Interviewer: What chemical problem does this site pose?

Designer: It asks for two things at once. The target is MntR, a transcriptional regulator from Hippea, and the chosen site combines helices rich in lysine with a strand and loop that display aromatic and greasy side chains. A binder has to answer the positive charge with acids and still bury enough nonpolar surface, all from its own helices.

Interviewer: Here are the two chains, beginning with the regulator and followed by the 86-residue minibinder.

Target sequence: MEDVKLTPSTEDYLKTIYEITKSNKVVRIKDIAKSLDVKMPSVVNAVKQLEAKNLVIHETYGYIELTPLGEKIGKKLDERHRILKEFLSDVLQVDSTISSQDACAIEHYLHPETVDRVVKFLNFLRLSPDGEPGWLKKFKLYLKTGKKECDKLEDGG

Starting binder sequence: SSEEEREALEAEANALGFEAEDIVDILVARMMQGLATEEDVELLEATAEEVLANLAQLDDEDSYEFYAEGFEGVIKQLREAVKANQ

Here is the predicted structure of the unmutated complex.
Amino acid sequence: MEDVKLTPSTEDYLKTIYEITKSNKVVRIKDIAKSLDVKMPSVVNAVKQLEAKNLVIHETYGYIELTPLGEKIGKKLDERHRILKEFLSDVLQVDSTISSQDACAIEHYLHPETVDRVVKFLNFLRLSPDGEPGWLKKFKLYLKTGKKECDKLEDGG
Amino acid sequence: SSEEEREALEAEANALGFEAEDIVDILVARMMQGLATEEDVELLEATAEEVLANLAQLDDEDSYEFYAEGFEGVIKQLREAVKANQ
Repeated sequence: MEDVKLTPSTEDYLKTIYEITKSNKVVRIKDIAKSLDVKMPSVVNAVKQLEAKNLVIHETYGYIELTPLGEKIGKKLDERHRILKEFLSDVLQVDSTISSQDACAIEHYLHPETVDRVVKFLNFLRLSPDGEPGWLKKFKLYLKTGKKECDKLEDGG
Repeated sequence: SSEEEREALEAEANALGFEAEDIVDILVARMMQGLATEEDVELLEATAEEVLANLAQLDDEDSYEFYAEGFEGVIKQLREAVKANQ
């Protein structure tokens, strides 16, 4: 089993290429530049680094394609992003846009064990009878009111 | 200043790159439909020359080589398609 080491920046490029491939299957330098809000020469540099690692290939028509290895790693990066975004949005109740931004900011620095535990925690939450545990419902109410207004009723009853 | 001049060249490179990829998309579609003409080849060659000249001013050898290889391949295929139409 071979581990491919990528910088956070290069991981973002590979993940973006993966996302574009799943949306329309043709990846152009301008699509990557637009998605990451960077200039095309910066994208060219990143693509050359990924190509050197056998993660992408540059086709004759100027298109970028994932190798099988590139697709495998890109899929893992995308899944990591989605899991972190889900935790931030569905558990911590952070706005969807902010959750995506924060997931992008932190995902590169988490050990695989931490990500695995987030996955297991999310799956565990879904085992609740309503698909959502009672403590999470109380947390959502607390976020709206700033108080645990049911504390006295729960104590009394 | 030289920093402002470089930033202007980088912005131009970005804009030219976007425009060039749009042109390539159109010309490749025409080629695949059997509609390629000599004017298409001339447009692609002019586009390539403009992009590469700009990258040479930036002294961005990696981008220059990347685009030069890409243009060379597409131009060759487009020329062959034009000959096949004659």

Designer: In the starting model, two binder helices do the work. On helix 1, Phe18 sits against the target's Lys30, Ala33, Lys34 and Met40, while Asp22 and Asp25 form salt bridges with its Lys30 and Arg28. On helix 3, Phe66 covers the target's Ile29, Val44, Val47 and His58, and Val74 and Gln77 meet its Tyr61. Structures and outcomes alike are computed: each complex is predicted, then judged at its interface, and nothing here is measured.

Interviewer: The first trial is V24A, on helix 1. What does trimming that valine do?

Designer: Predicted affinity is higher, so Ala24 joins the baseline. Val24 has only marginal contact with the target's Tyr61, and Ala24 has equally little with Arg28. The changes lie nearby: the binder's Glu21 now reaches Arg28, Met32 reaches Tyr61, and Phe66 adds Ile64. Perhaps the smaller side chain lets its neighbors settle closer.

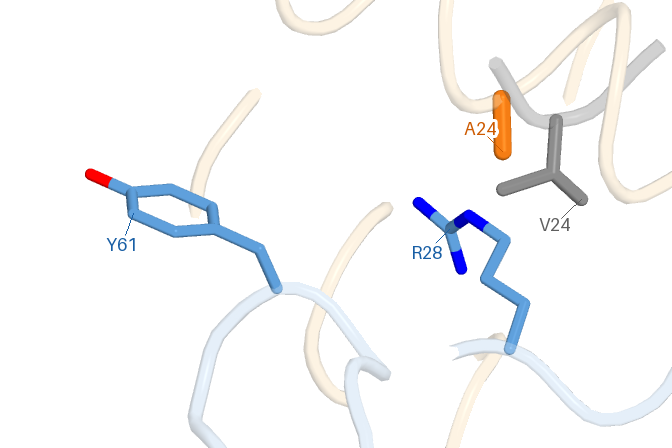
V24A on the binder, with the old side chain in gray, the new one in orange and the target's Arg28 and Tyr61 in blue. Throughout, dashed lines are the polar contacts of just the one model drawn; the discussion ignores those that don't recur across predictions.

Interviewer: Next, V74I on helix 3, which adds a little greasy bulk.

Designer: It ranks level with the baseline, so Val74 stays. Both side chains rest on the target's Tyr61, and the extra carbon brings no new partner. Either one seems to fill this spot adequately.

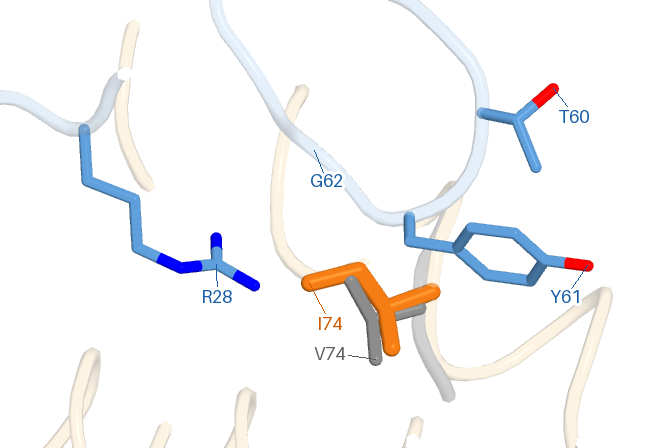
V74I on the binder, near the target's Arg28, Thr60, Tyr61 and Gly62.

Interviewer: Then a double mutation, A24Q/Y67L: a longer polar side chain on helix 1, and an aromatic ring exchanged for leucine on helix 3.

Designer: The pair ranks worse and is dropped. Gln24 does gain a hydrogen bond to the backbone of the target's Tyr61, and Leu67 keeps the contact with Met40 that Tyr67 has. Elsewhere, Asp25 gives up its salt bridge with the target's Lys30 for a hydrogen bond to Tyr63, and Phe66 trades Ile64 for Lys48. The lost charge pairing may contribute, but the trial can't say which mutation is responsible.

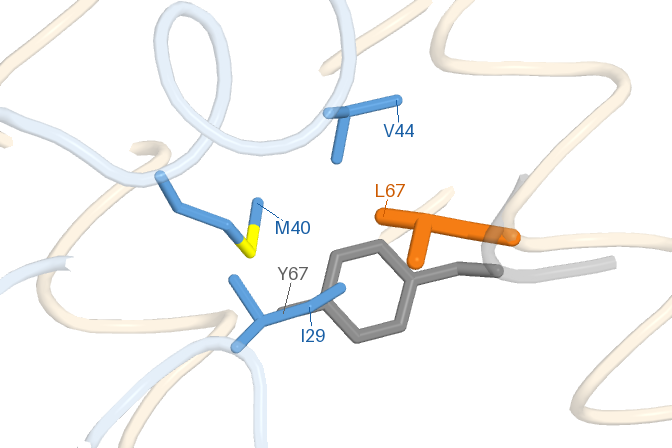
Y67L on the binder, near the target's Ile29, Met40 and Val44.

Interviewer: What about D62N on helix 3, which removes a negative charge but barely changes the size?

Designer: No real change is predicted, and Asp62 remains. It forms a salt bridge with the target's Lys48; Asn62 still touches that lysine but can't pair with its charge. This particular salt bridge seems to add little to the predicted affinity.

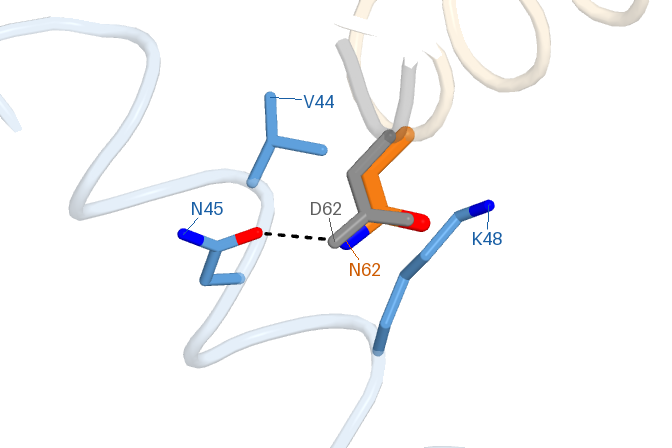
D62N on the binder, near the target's Val44, Asn45 and Lys48.

Interviewer: And Q77D, also on helix 3, where a neutral side chain becomes a shorter, charged one?

Designer: The predicted effect is strongly negative, so the baseline keeps Gln77. That glutamine lies against the target's Thr60 and Tyr61. With Asp77, the model doesn't settle on a reliable placement, so there are no new contacts to interpret and the cause stays open.

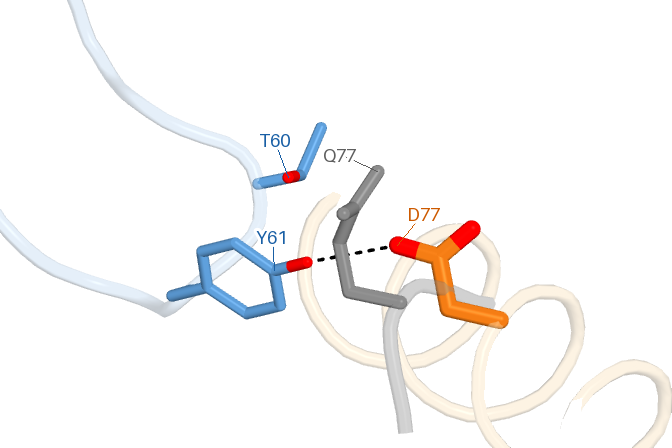
Q77D on the binder, near the target's Thr60 and Tyr61.

Interviewer: Back to position 74, this time with V74A, which cuts the side chain down.

Designer: This one is expected to hurt, and Val74 stays. Valine rests on the target's Tyr61; alanine loses that and only grazes Thr60, while the binder's Gln77 also lets go of Thr60. The likely reason is size: alanine is too small to cover the tyrosine.

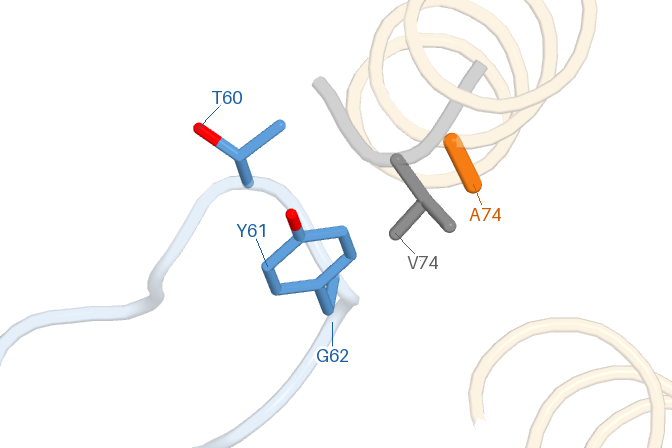
V74A on the binder, near the target's Thr60, Tyr61 and Gly62.

Interviewer: Q77L keeps roughly the length of the glutamine but makes it greasy. How does it fare?

Designer: Predicted affinity is lower, and Gln77 is retained. The contacts don't explain it, because leucine touches the same Thr60 and Tyr61 on the target as glutamine does.

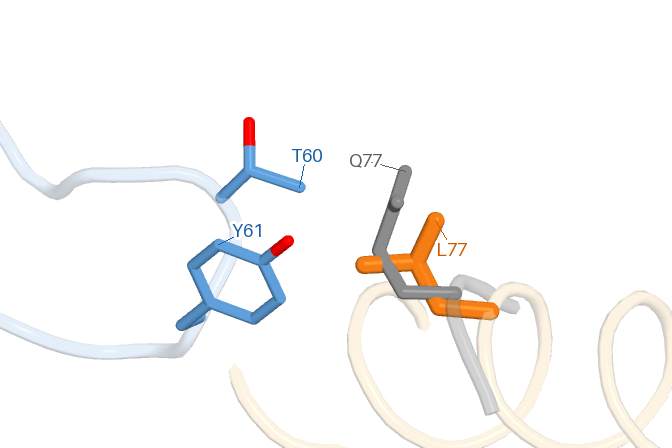
Q77L on the binder, near the target's Thr60 and Tyr61.

Interviewer: V74T swaps valine for a side chain of similar size that carries a hydroxyl.

Designer: It ranks far worse, and the baseline is unchanged. Val74 has its steady contact with the target's Tyr61, whereas Thr74 comes without a placement the model can be trusted on. Threonine's added polarity may suit this greasy contact poorly, though that is only an inference.

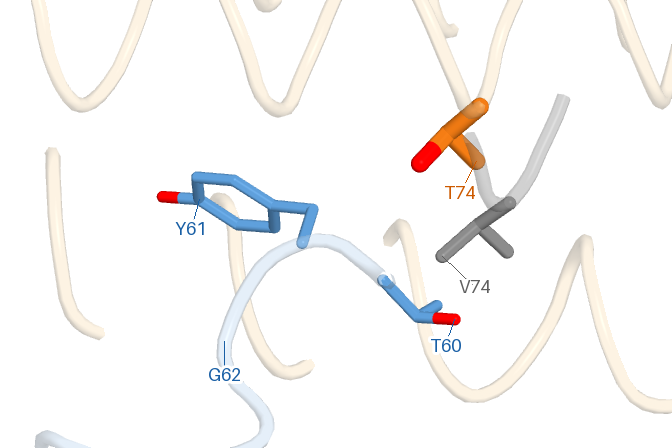
V74T on the binder, near the target's Thr60, Tyr61 and Gly62.

Interviewer: Now G70M on helix 3, from no side chain at all to a long, flexible one.

Designer: The predicted effect is positive, and Met70 enters the baseline. Gly70 merely brushes the target's His58, while Met70 lies across Tyr61 and Gly62. The binder's Glu69 also gains a hydrogen bond to His58, and Glu21 regains Met40. There are costs: Phe66 loses Val47, Tyr67 loses Met40 and Gln77 loses Thr60. The new nonpolar cover over Tyr61 probably outweighs them.

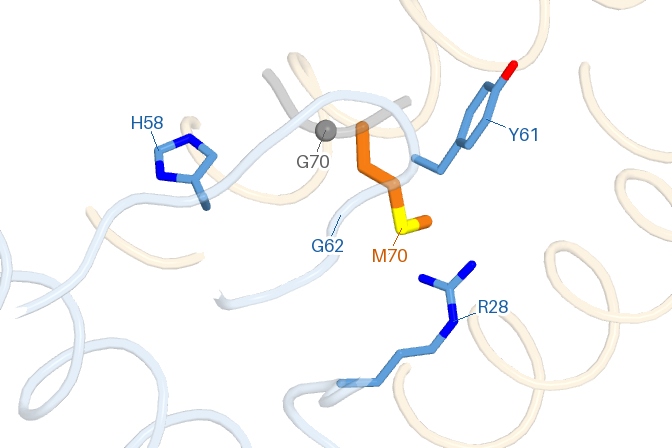
G70M on the binder, near the target's Arg28, His58, Tyr61 and Gly62.

Interviewer: The next trial pairs S63A with Q77D, both on helix 3. Does the aspartate behave as it did before?

Designer: No, this time the design ranks better, and both mutations are carried forward. Asp77 is now placed confidently, touching the target's Tyr61 and hydrogen bonding to it, where Gln77 has only the contact. Ala63, like Ser63, barely meets the target, and the binder's Asp62 regains its salt bridge with Lys48. The new hydrogen bond may help, but the background now includes Met70 as well as Ala63, so the reversal can't be pinned on either.

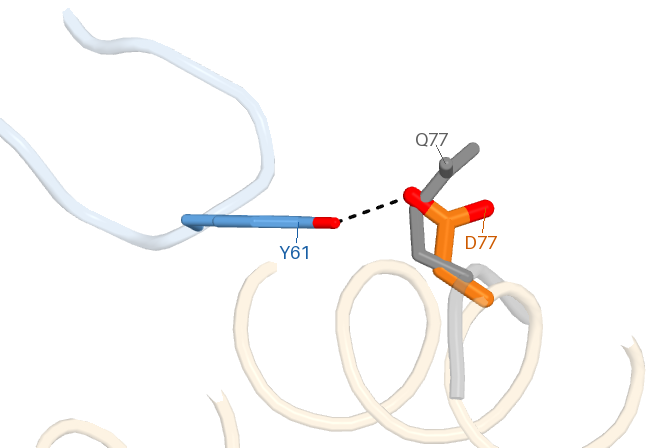
Q77D on the binder, near the target's Tyr61.

Interviewer: D60E, in the loop before helix 3, lengthens an acid without changing its charge.

Designer: It ranks about even, so Asp60 stays. Asp60 hardly meets the target's Pro41, and Glu60 reaches it properly. The binder's Glu10 also picks up a salt bridge with Lys39. Neither gain moves the prediction, a reminder that added contacts don't guarantee added affinity.

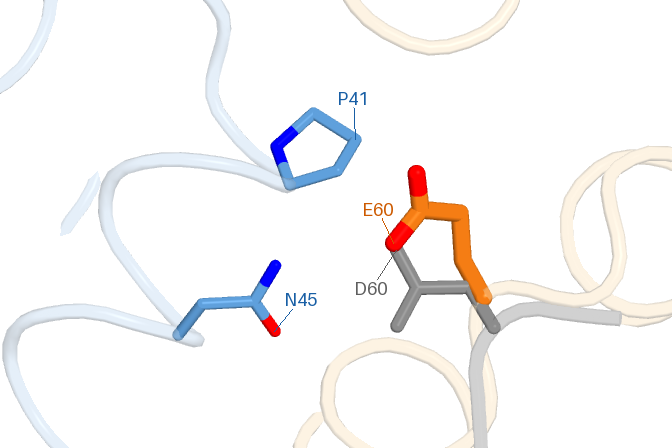
D60E on the binder, near the target's Pro41 and Asn45.

Interviewer: R6Q/D62N removes a positive charge from helix 1 and a negative one from helix 3.

Designer: The outcome is a tie, and neither mutation is kept. Residue 6 has no steady contact with the target before or after. At position 62, the salt bridge with Lys48 gives way to a hydrogen bond with Asn45, while contact with the lysine persists. One polar interaction may simply stand in for the other.

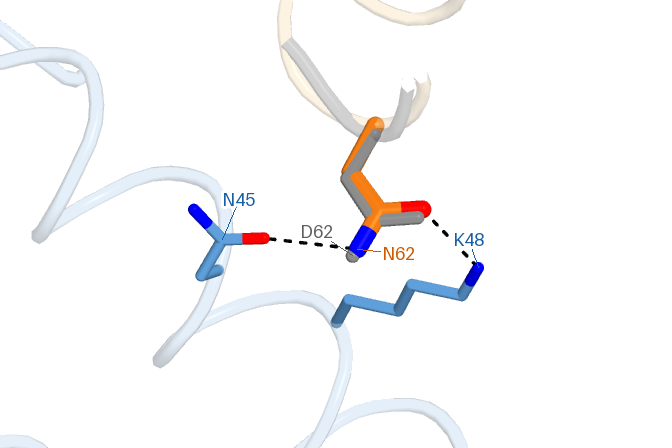
D62N on the binder, near the target's Asn45 and Lys48.

Interviewer: G17A, on helix 1, adds a single methyl group.

Designer: Predicted affinity holds steady, and Gly17 remains. Ala17 makes fuller contact with the target's Met40, and Tyr67 reaches that residue too. In exchange, Phe18 loses Lys34, Glu21 loses Met40 and Phe66 loses Val44. The gains and losses plausibly cancel.

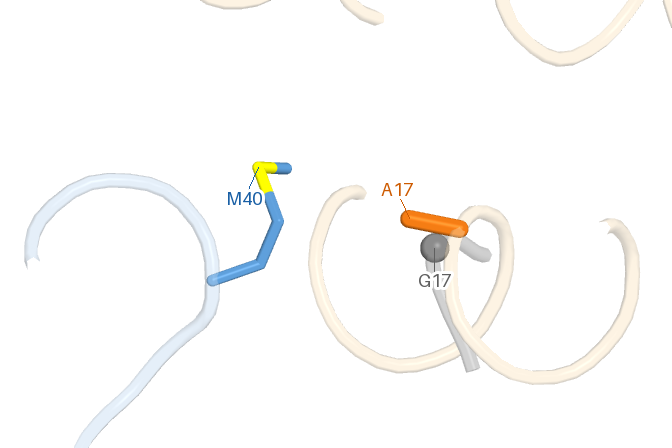
G17A on the binder, near the target's Met40.

Interviewer: A24W/M70V puts a large aromatic on helix 1 and shortens the methionine on helix 3.

Designer: Together they rank worse, so Ala24 and Met70 stay. Trp24 has only glancing contact with the target's Tyr61 despite its size, and Val70 still touches Tyr61 and Gly62 as Met70 does. The listed contacts don't account for the drop, and the two mutations aren't separated.

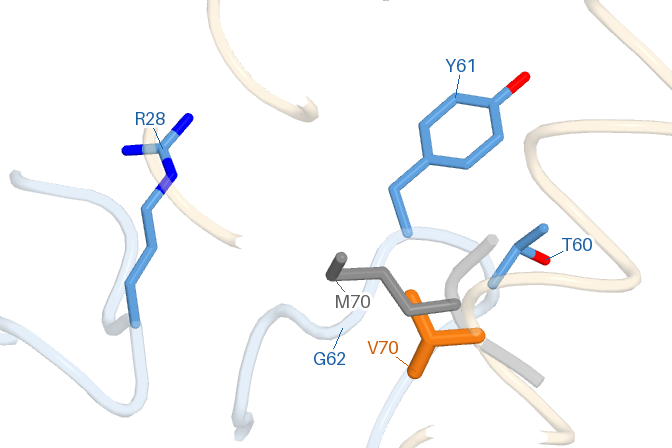
M70V on the binder, near the target's Arg28, Thr60, Tyr61 and Gly62.

Interviewer: V28I is another small greasy extension, on helix 1.

Designer: It makes no predicted difference, and Val28 is kept. Valine and isoleucine both sit against the target's Tyr61, with no partner gained or lost. The added bulk seems to find nothing new to cover.

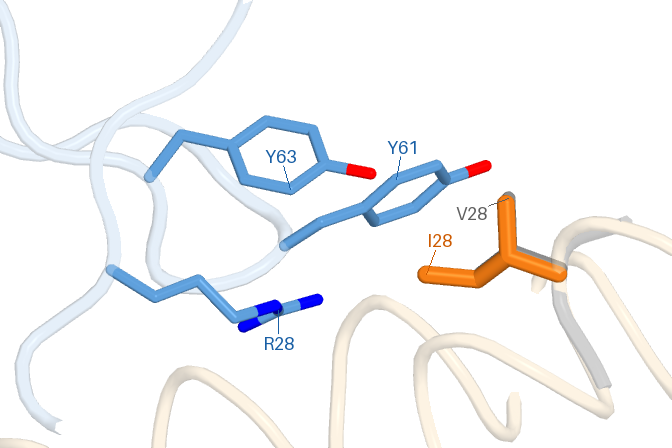
V28I on the binder, near the target's Arg28, Tyr61 and Tyr63.

Interviewer: F66L/D77H changes two helix 3 positions, replacing an aromatic with leucine and an acid with histidine.

Designer: The pair is expected to hurt badly, and the baseline stands. Phe66 spans the target's Ile29, Val44, His58, Gly62 and Ile64; Leu66 loses Gly62 and Ile64 and picks up Lys48. His77 touches Thr60 and Tyr61 but lacks the hydrogen bond Asp77 makes to Tyr61. On helix 1, Asn14, Phe18 and Glu21 each lose a contact as well. Leucine's smaller surface may be part of the reason, but the two mutations share the blame.

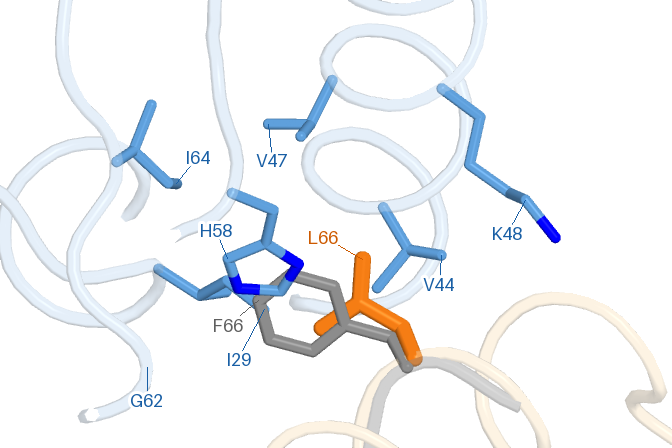
F66L on the binder, near the target's Ile29, Val44, Val47, Lys48, His58, Gly62 and Ile64.

Interviewer: And D62N by itself, on the present baseline?

Designer: Once more there is no meaningful shift, and Asp62 stays. The salt bridge with the target's Lys48 is exchanged for a hydrogen bond to Asn45, with Lys48 still in contact. That agrees with the earlier trials here: the charge looks dispensable at this position.

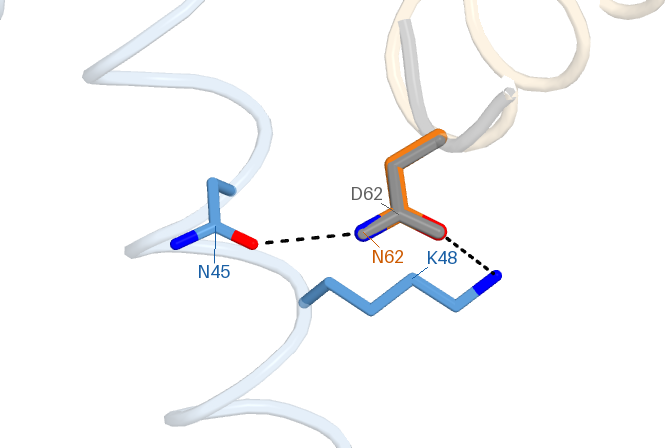
D62N on the binder, near the target's Asn45 and Lys48.

Interviewer: So which design finishes on top?

Designer: The one carrying V24A, S63A, G70M and Q77D. It ranks far better than the starting design, and its interface is predicted with confidence.

Final binder sequence: SSEEEREALEAEANALGFEAEDIADILVARMMQGLATEEDVELLEATAEEVLANLAQLDDEDAYEFYAEMFEGVIKDLREAVKANQ

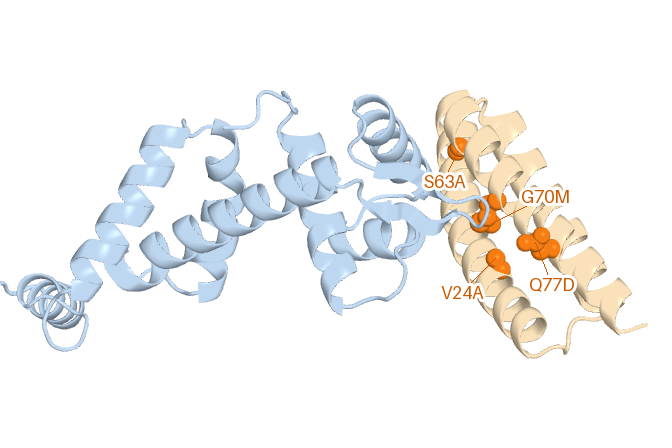
The whole final complex, with the target in pale blue, the binder in pale orange and the side chains that differ from the start as orange spheres.

Interviewer: What does this target want from a binder, then?

Designer: The predictions favor a greasy center framed by acids. Phe66 is the broadest nonpolar contact, reaching the target's Ile29, Val44, His58, Gly62 and Ile64, and the one trial that replaces it, alongside a second mutation, falls sharply. Phe18 covers the lysine-rich helix beside it, though no trial tests it.

The target's Tyr61 wants nonpolar cover. At position 74, valine or isoleucine serves, while alanine and threonine are best avoided. Position 28 accepts either valine or isoleucine. At position 70, methionine improves on glycine; valine there is unresolved, since it is tried only alongside Trp24.

Position 24 favors a small side chain: alanine beats valine, and glutamine and tryptophan appear only in pairs that rank worse. Position 77 depends on its surroundings. Aspartate is predicted to hurt in the early background and to do well alongside Ala63 and Met70, so it is worth retesting whenever its neighbors change. Leucine looks poor there, and histidine is doubtful.

For charge, Asp22 and Asp25 face the target's Lys30 and Arg28, and acids are the natural match, though neither position is tested directly. Not every salt bridge matters equally, however: at position 62, asparagine does as well as aspartate in every trial. The predictions favor securing the cover over Tyr61 and the central phenylalanine before spending effort on more charge at the edge.